# Mutational analysis of an antibody Fv designed against acetolactate synthase

The target is acetolactate synthase from Candidatus Cloacimonadota, possibly a single domain of it: MVYKIVLVKIDQRSTEATKVQGILTKYGCNIRVRLGLHEVSNEFCANDGLLVLEVQGEQNILENMISELNALEYVQVRLIEM

The starting design is an antibody Fv: VH: QVQLVQSGAEVKKPGASVKVSCETSGYNIAIFYMSWVRQAPGHGLEWMGWIFAAKGKINYAQKLQGRVTMTTDTSTSTAYMELRSLRSDDTAVYYCARFSLVTYALDYWGQGTLVTVSS VL: DIQMTQSPSSVSASVGDRVTITCRASQGISDYLAWFQHKPGKAPKLLIYAASRLQSGVPSRFSGSGSGTDFTLTISSLQPEDFATYYCQQSYSDSWTFGQGTRLEIK

In silico complex, binder last:
Amino acid sequence: MVYKIVLVKIDQRSTEATKVQGILTKYGCNIRVRLGLHEVSNEFCANDGLLVLEVQGEQNILENMISELNALEYVQVRLIEM
Amino acid sequence: QVQLVQSGAEVKKPGASVKVSCETSGYNIAIFYMSWVRQAPGHGLEWMGWIFAAKGKINYAQKLQGRVTMTTDTSTSTAYMELRSLRSDDTAVYYCARFSLVTYALDYWGQGTLVTVSS
Amino acid sequence: DIQMTQSPSSVSASVGDRVTITCRASQGISDYLAWFQHKPGKAPKLLIYAASRLQSGVPSRFSGSGSGTDFTLTISSLQPEDFATYYCQQSYSDSWTFGQGTRLEIK
Repeated sequence: MVYKIVLVKIDQRSTEATKVQGILTKYGCNIRVRLGLHEVSNEFCANDGLLVLEVQGEQNILENMISELNALEYVQVRLIEM
Repeated sequence: QVQLVQSGAEVKKPGASVKVSCETSGYNIAIFYMSWVRQAPGHGLEWMGWIFAAKGKINYAQKLQGRVTMTTDTSTSTAYMELRSLRSDDTAVYYCARFSLVTYALDYWGQGTLVTVSS
Repeated sequence: DIQMTQSPSSVSASVGDRVTITCRASQGISDYLAWFQHKPGKAPKLLIYAASRLQSGVPSRFSGSGSGTDFTLTISSLQPEDFATYYCQQSYSDSWTFGQGTRLEIK
């Protein structure tokens, strides 16, 4: 069994959170597990974070999802298979 | 189905320019990187650069910097590569190719466009 | 730019042979390495991505291995349609350089 993990890195300069959520909703059937990670400091929350997505589906659908996310300003995306 | 269809062969004189088109279908050209690759006779594949329209980013091979322009027209789903100040050693087959963030590789290629530069 | 050096420059082999082609990067590139097959008059074809992953529609006799700086492409049992030139390419940096190519010829 091969796990497909998408890492979504959101830089603190990003204002694209609503678009990120819209894309995750659009591809909701392709996301098995979603985990948000971010560091909280003594200052209040930064805009940056890391989403970890376990994904499933046809390669062309995952390509579109990943490319849509990566097209967002200050958002970087990587697929890892293990 | 993803498909990349390039413009036809061209014959040019030294000093002229050439603009090769790559019409895409089956995916959104704006959110995938597009790369251009050429092969001169008797030589290997040479990466020329890439363009990523969604973020307005471009990177050209150093040896071509200043002579190449890559553009995208998202309304027609077409990528363009223009090479200026042509020399005889620019004679090559020119390919467009899509880059996938799933494979991190050039997974779909155009059929190639022969550009001949001769006196 | 990251230099990609392939070895050998050419190899002569017979149908049924096991063939191994190597590619060395001038610096570490993790697994950002792809292998392509290129035949005259055709576009290059992606065989292997992420150093070891088989592209859809590619026969299982093709395999890739390695990470970091040293990579190999192996054809386990050479078929007549496998005579071609093979290229590695790195996508670790922003400049996606190719190796110089390895020509696989019928013996």

Binder residues are marked HC (heavy chain) or LC (light chain) and numbered sequentially along each chain; unmarked residues belong to the target. The site comprises a helical face from Gln59 to Ala71, a loop at Leu72 and Glu73, and strand residues from Val75 to Glu81.

Initially, HC Ile31, HC Phe32, HC Leu101 and HC Val102 cover the helix, while HC Phe52 and HC Ala54 rest against Ala71. HC Lys55 hydrogen-bonds to the backbone of Asn70, Leu72 and Val75. Glu63 forms a salt bridge with HC Arg98 and a hydrogen bond with HC Ser100, but also lies near the like charge of HC Asp107. On the strand, LC Tyr32 engages Arg78 and LC Arg53 pairs with Glu81.

All structures and outcomes here are a prediction model's presumably reasonable estimates, not measurements. Each step mutates the best design so far, called the reference, and is compared with it.

## Step 1: HC K55W, R98K and V102N

The modelled interface deteriorates sharply, and the Fv can no longer be placed reliably. The original residues supplied backbone hydrogen bonds, the Glu63 salt bridge and packing against Gln59, Glu63 and Leu79, respectively. Disturbing any of these could be responsible.

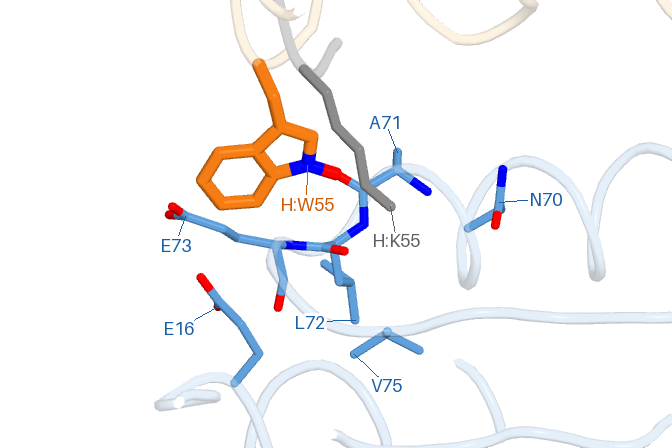
HC K55W near Asn70, Leu72 and Val75, with the old side chain gray, the new one orange and target residues blue. These views use one predicted model apiece and draw its polar contacts as dashes; some don't hold up in repeat predictions, and the text doesn't count them.

## Step 2: HC F52I, A54T and V102T

With these mutations, the modelled interface deteriorates. HC Ile52 leaves Ala71 and only grazes Asn70, whereas HC Thr54 stays against Ala71. HC Thr102 hydrogen-bonds to Gln59 and still meets Glu63 and Leu79. Partly burying its hydroxyl may cost more than the bond returns, although the three effects cannot be separated.

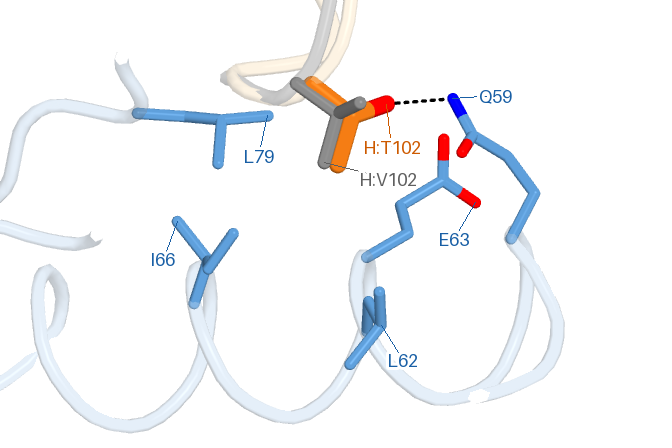
HC V102T among Gln59, Glu63 and Leu79.

## Step 3: HC I31M and F32N

This pair causes a large deterioration of the modelled interface, leaving no dependable binding geometry. HC Ile31 had covered Ser67, Glu68 and Ala71, and HC Phe32 had covered Glu63 and Ser67. A flexible methionine and a small, polar asparagine probably reproduce that surface poorly.

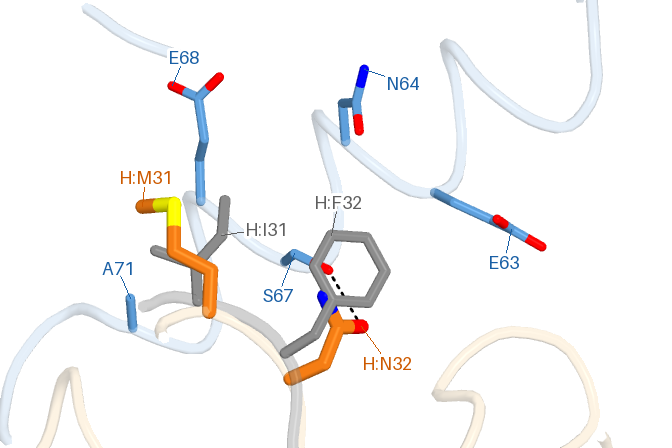
HC I31M and F32N beside Glu63, Ser67, Glu68 and Ala71.

## Step 4: HC K55A and Y104V

The modelled interface deteriorates severely, and the binding mode becomes uncertain. Alanine lacks the ammonium group with which HC Lys55 bonds to the target backbone. HC Tyr104 only skimmed Val77, Arg78 and Leu79, so the lysine seems the costlier loss, though this step does not isolate it.

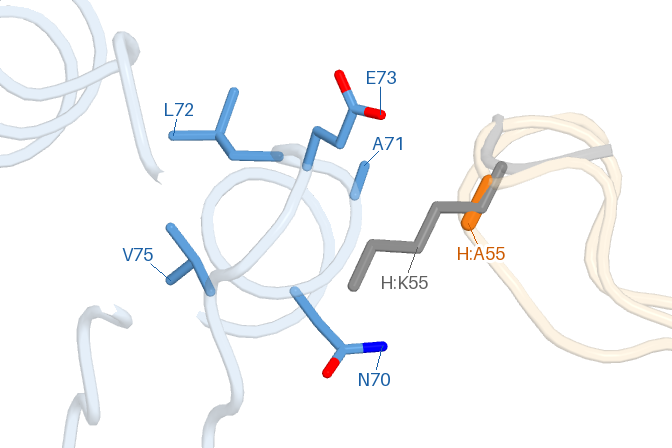
HC K55A near Asn70, Ala71, Leu72 and Val75.

## Step 5: HC I31V and S100G, LC Y49H

Here the modelled interface deteriorates. The shorter HC Val31 retains Ser67 and Ala71 but loses Glu68, and HC Gly100 has no hydroxyl to offer Glu63. LC His49 gives up a faint contact with Glu81. These small losses plausibly add up.

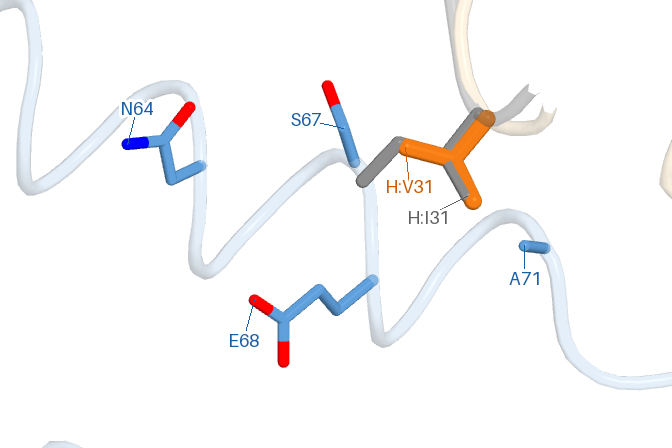
HC I31V beside Ser67, Glu68 and Ala71.

## Step 6: HC S100A and L101D, LC Y49I

A steep deterioration of the modelled interface follows, with no trustworthy placement of the Fv. HC S100A removes the hydroxyl bonded to Glu63. HC L101D replaces nonpolar packing against Ile66 and Asn70 with a carboxylate, which is probably unwelcome on an already acidic helix.

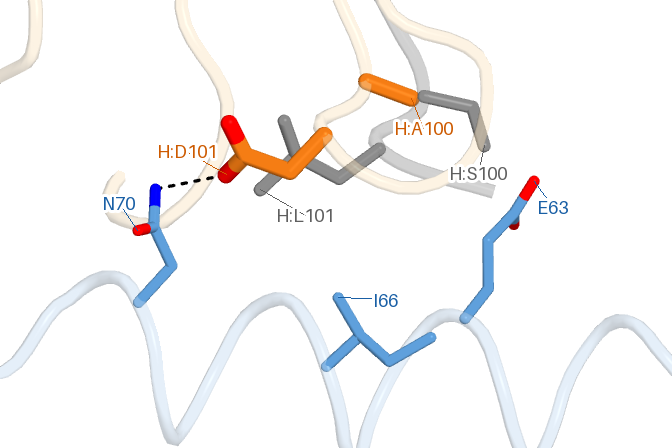
HC L101D and S100A near Glu63, Ile66 and Asn70.

## Step 7: HC I58T and T103S, LC D31N

The modelled interface improves, and all three mutations enter the reference. The contacts do not explain why. None of the new residues touches the target steadily, and both the HC Arg98 salt bridge and the packing of LC Tyr32 against Arg78 disappear.

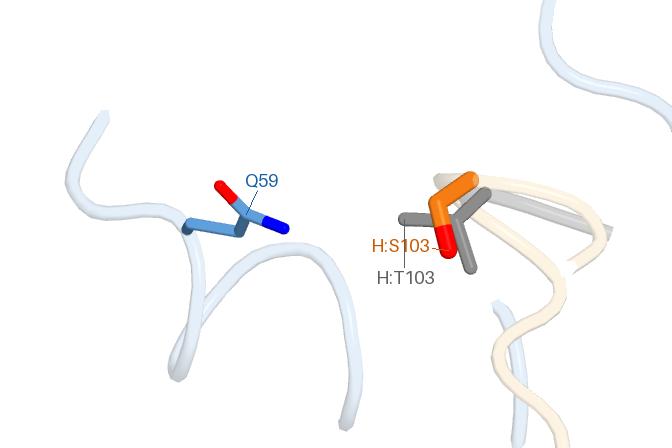
HC T103S near Gln59.

## Step 8: HC F32Y, LC Y32E

Relative to the new reference, the modelled interface deteriorates. HC Tyr32 keeps the ring's packing and adds hydrogen bonds to Asn64 and the Glu63 backbone, while LC Glu32 exchanges a hydrogen bond to Arg78 for a salt bridge. HC Phe52, however, loses Ala71. The added polar contacts may not repay the cost of shedding water.

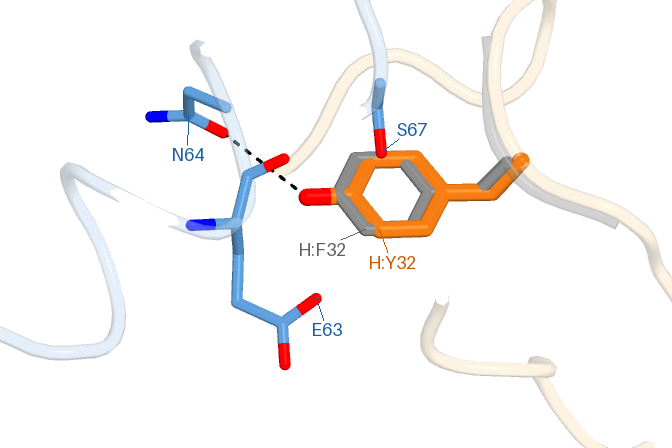
HC F32Y beside Glu63, Asn64 and Ser67.

## Step 9: HC F32L, K55I and R98Y

Under this combination the modelled interface deteriorates greatly, and no convincing complex emerges. Isoleucine cannot replace the bonds from HC Lys55 to the Asn70 and Val75 backbone, and HC F32L removes a ring from the helix. HC Arg98 had only marginal contact with Glu63. Loss of the lysine is again a plausible cause.

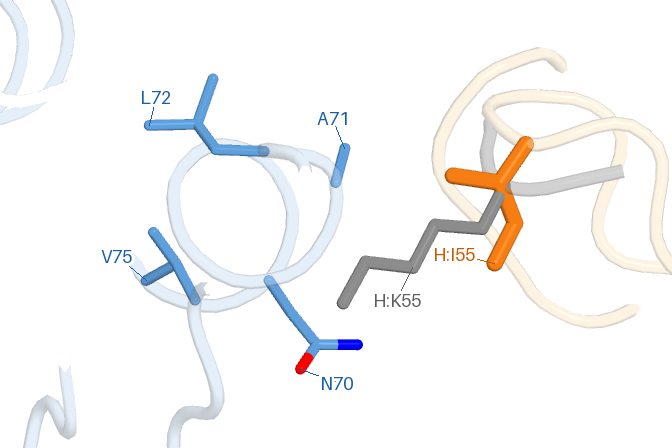
HC K55I near Asn70, Ala71 and Val75.

## Step 10: HC S100Y

This mutation alone makes the modelled interface deteriorate sharply, leaving the Fv without a reliable orientation. The serine formed a hydrogen bond to Glu63. Tyrosine carries its hydroxyl much farther out, on a ring that probably does not fit here.

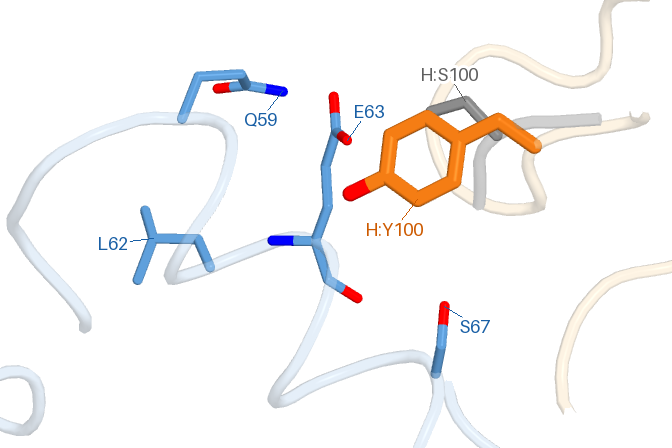
HC S100Y among Gln59, Leu62, Glu63 and Ser67.

## Step 11: HC F52D and D107G

The modelled interface deteriorates markedly. HC D107G removes the like charge near Glu63, and the HC Arg98 salt bridge returns, both seemingly helpful changes. Yet HC Asp52 makes no stable target contact, and Ala71 loses its packing with both the phenylalanine and HC Lys55. The new charge may be at fault, although glycine could also loosen CDR-H3.

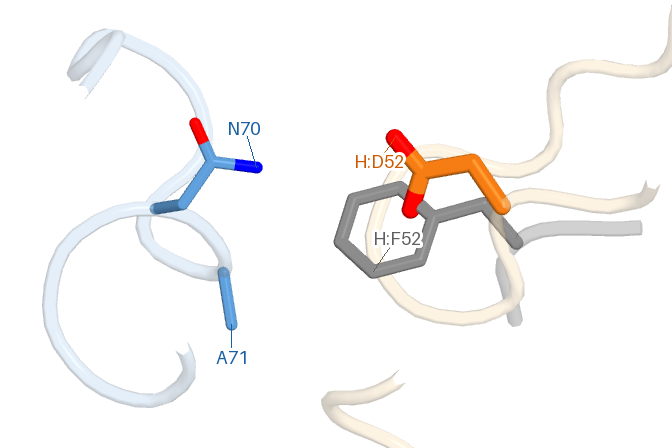
HC F52D near Asn70 and Ala71.

## Step 12: HC I31L

On exchanging these isomers, the modelled interface deteriorates. HC Leu31 still meets Ser67 and Glu68 but not Ala71, which also loses HC Phe52. Since size and hydrophobicity hardly change, the branching of isoleucine appears to suit this part of the helix.

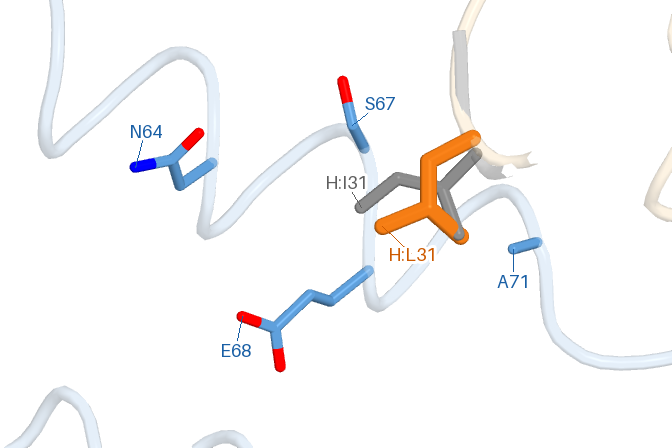
HC I31L beside Ser67, Glu68 and Ala71.

## Step 13: HC R98Y and L101F

The result is a deterioration of the modelled interface. HC Tyr98, like the arginine, only brushes Glu63. HC Phe101 extends its packing to Ser67, its backbone and that of HC Val102 bond to Glu63, and Arg78 gains contacts with HC Tyr104 and LC Tyr32. However, HC Val102 leaves Leu79, suggesting a loop shift that sacrifices useful nonpolar contact.

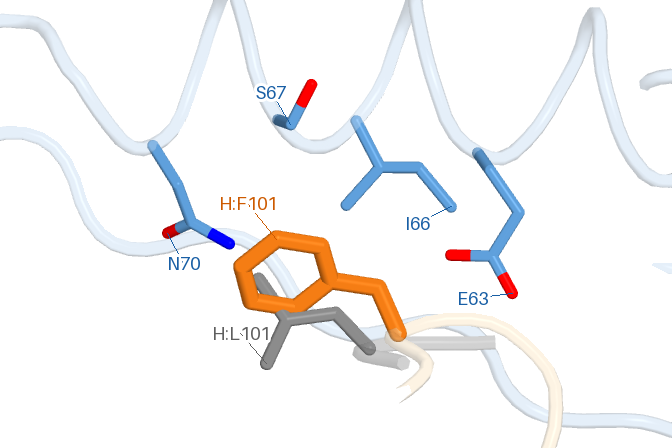
HC L101F among Glu63, Ile66, Ser67 and Asn70.

## Step 14: HC F52L

With this mutation the modelled interface improves, and the leucine is carried forward. It gives up the ring's contact with Ala71 and lightly touches Asn70, while HC Arg98 regains its salt bridge to Glu63. The benefit may therefore be indirect. Isoleucine made a similar contact in step 2, but its effect was mixed with those of other mutations.

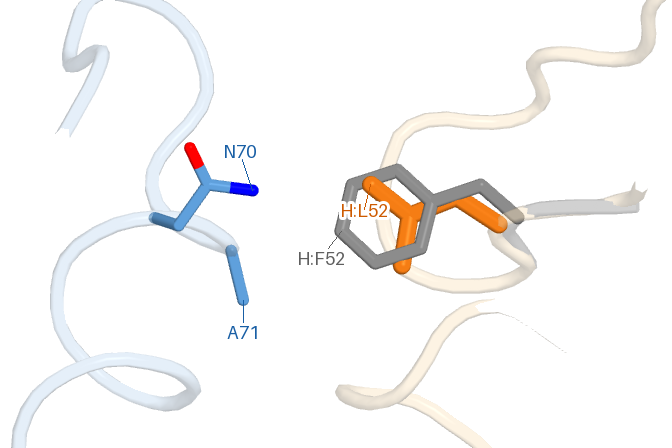
HC F52L near Asn70 and Ala71.

## Step 15: LC R53H

The modelled interface is essentially unchanged, so the reference keeps its arginine. Histidine replaces the salt bridge to Glu81 with a hydrogen bond, suggesting that a polar partner suffices there.

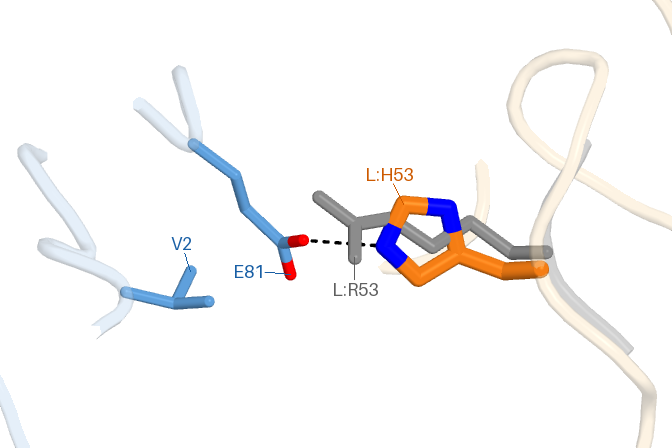
LC R53H near Val2 and Glu81.

## Step 16: HC Y33S, S100K and L101Y

Together, these mutations make the modelled interface deteriorate severely. HC Tyr101 spreads along the helix and bonds to Asn70 and, through its backbone, Glu63. However, HC Lys100 loses the serine's bond to Glu63 without forming a salt bridge, and HC Ser33 no longer reaches Asn70. The HC Arg98 bridge, the contact of HC Lys55 with Glu73 and a bond from HC Tyr104 to the Leu79 backbone also vanish. Added bulk probably displaces CDR-H3.

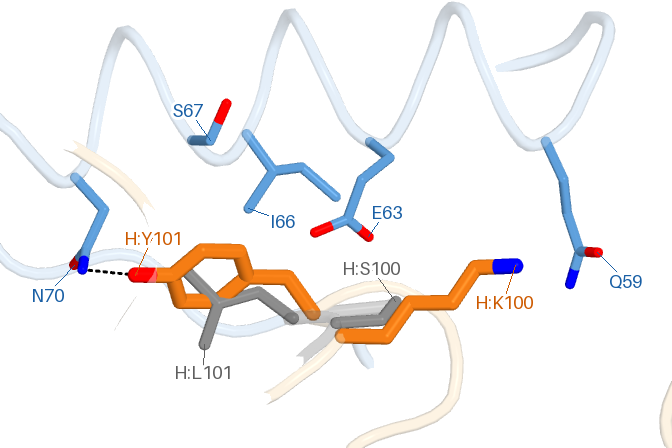
HC L101Y and S100K among Gln59, Glu63, Ile66 and Asn70.

## Step 17: HC V102R, LC Y32W

The modelled interface deteriorates. HC Arg102 gains a salt bridge to Glu63 but lacks the valine's contact with Leu62. LC Trp32 lies against Arg78 without the tyrosine's hydrogen bond. Either loss could outweigh the new charge pair.

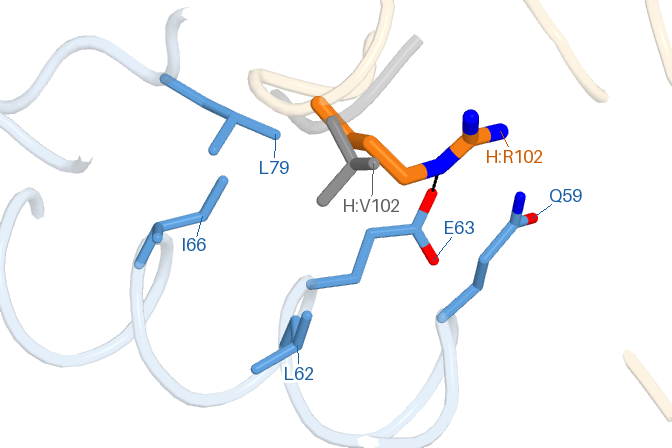
HC V102R among Gln59, Leu62, Glu63 and Leu79.

## Step 18: HC S103T, LC Y49T

This pair improves the modelled interface and joins the reference. HC Thr103, the starting residue restored, grazes Gln59 just as serine did. LC Thr49 drops the tyrosine's slight contact with Gln59. These contacts leave the gain unexplained.

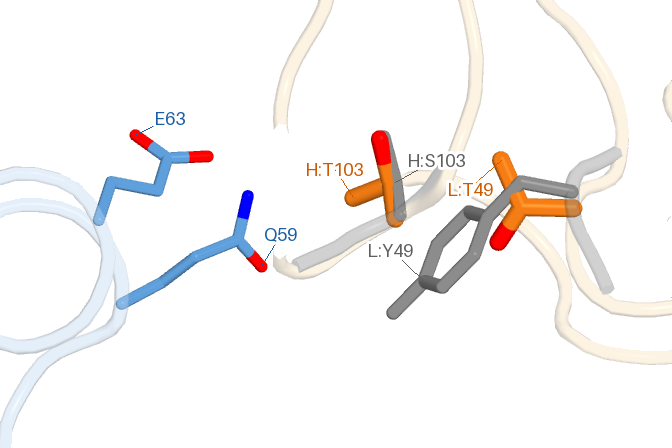
HC S103T and LC Y49T near Gln59 and Glu63.

## The resulting design: HC F52L and I58T, LC D31N and Y49T

The best design overall is the product of step 18: VH: QVQLVQSGAEVKKPGASVKVSCETSGYNIAIFYMSWVRQAPGHGLEWMGWILAAKGKTNYAQKLQGRVTMTTDTSTSTAYMELRSLRSDDTAVYYCARFSLVTYALDYWGQGTLVTVSS VL: DIQMTQSPSSVSASVGDRVTITCRASQGISNYLAWFQHKPGKAPKLLITAASRLQSGVPSRFSGSGSGTDFTLTISSLQPEDFATYYCQQSYSDSWTFGQGTRLEIK

Its modelled interface is greatly improved over the start and is predicted with confidence. None of its four net mutations makes a substantial target contact, and only HC F52L was tested alone.

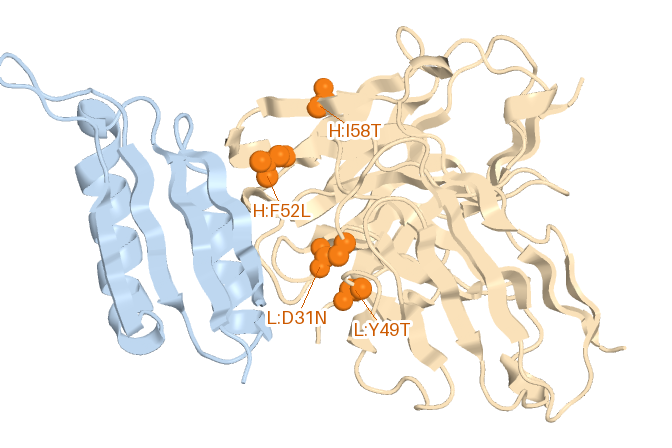
The final complex, with the target pale blue, the binder pale orange and side chains that differ from the start as orange spheres.

## What the target asks of a binder

Along the helix, the predictions favor closely fitting nonpolar side chains: branched HC Ile31 over Ser67, Glu68 and Ala71, aromatic HC Phe32 over Glu63 and Ser67, HC Leu101 against Ile66 and Asn70, and compact HC Val102 between the helix and Leu79.

The favored polar partners are a small hydroxyl donor, HC Ser100, and a cation, HC Arg98, for Glu63, with the long HC Lys55 reaching the backbone of Asn70 and Val75. Every design lacking that lysine fares far worse, although each carries other mutations. HC Tyr33, HC Tyr104 and LC Tyr32 hydrogen-bond to Asn70, the Leu79 backbone and Arg78, respectively. Glu81 accepts either arginine or histidine at LC position 53.

The predictions disfavor bulk at HC position 100 and leucine at HC position 31. Combined mutations also argue, less firmly, against aspartate at HC positions 52 and 101, rings at HC position 101 and polar residues at HC position 102. Extra hydrogen bonds or salt bridges do not ensure better predicted binding. What the predictions favor is keeping the central contacts intact while adjusting the residues around them.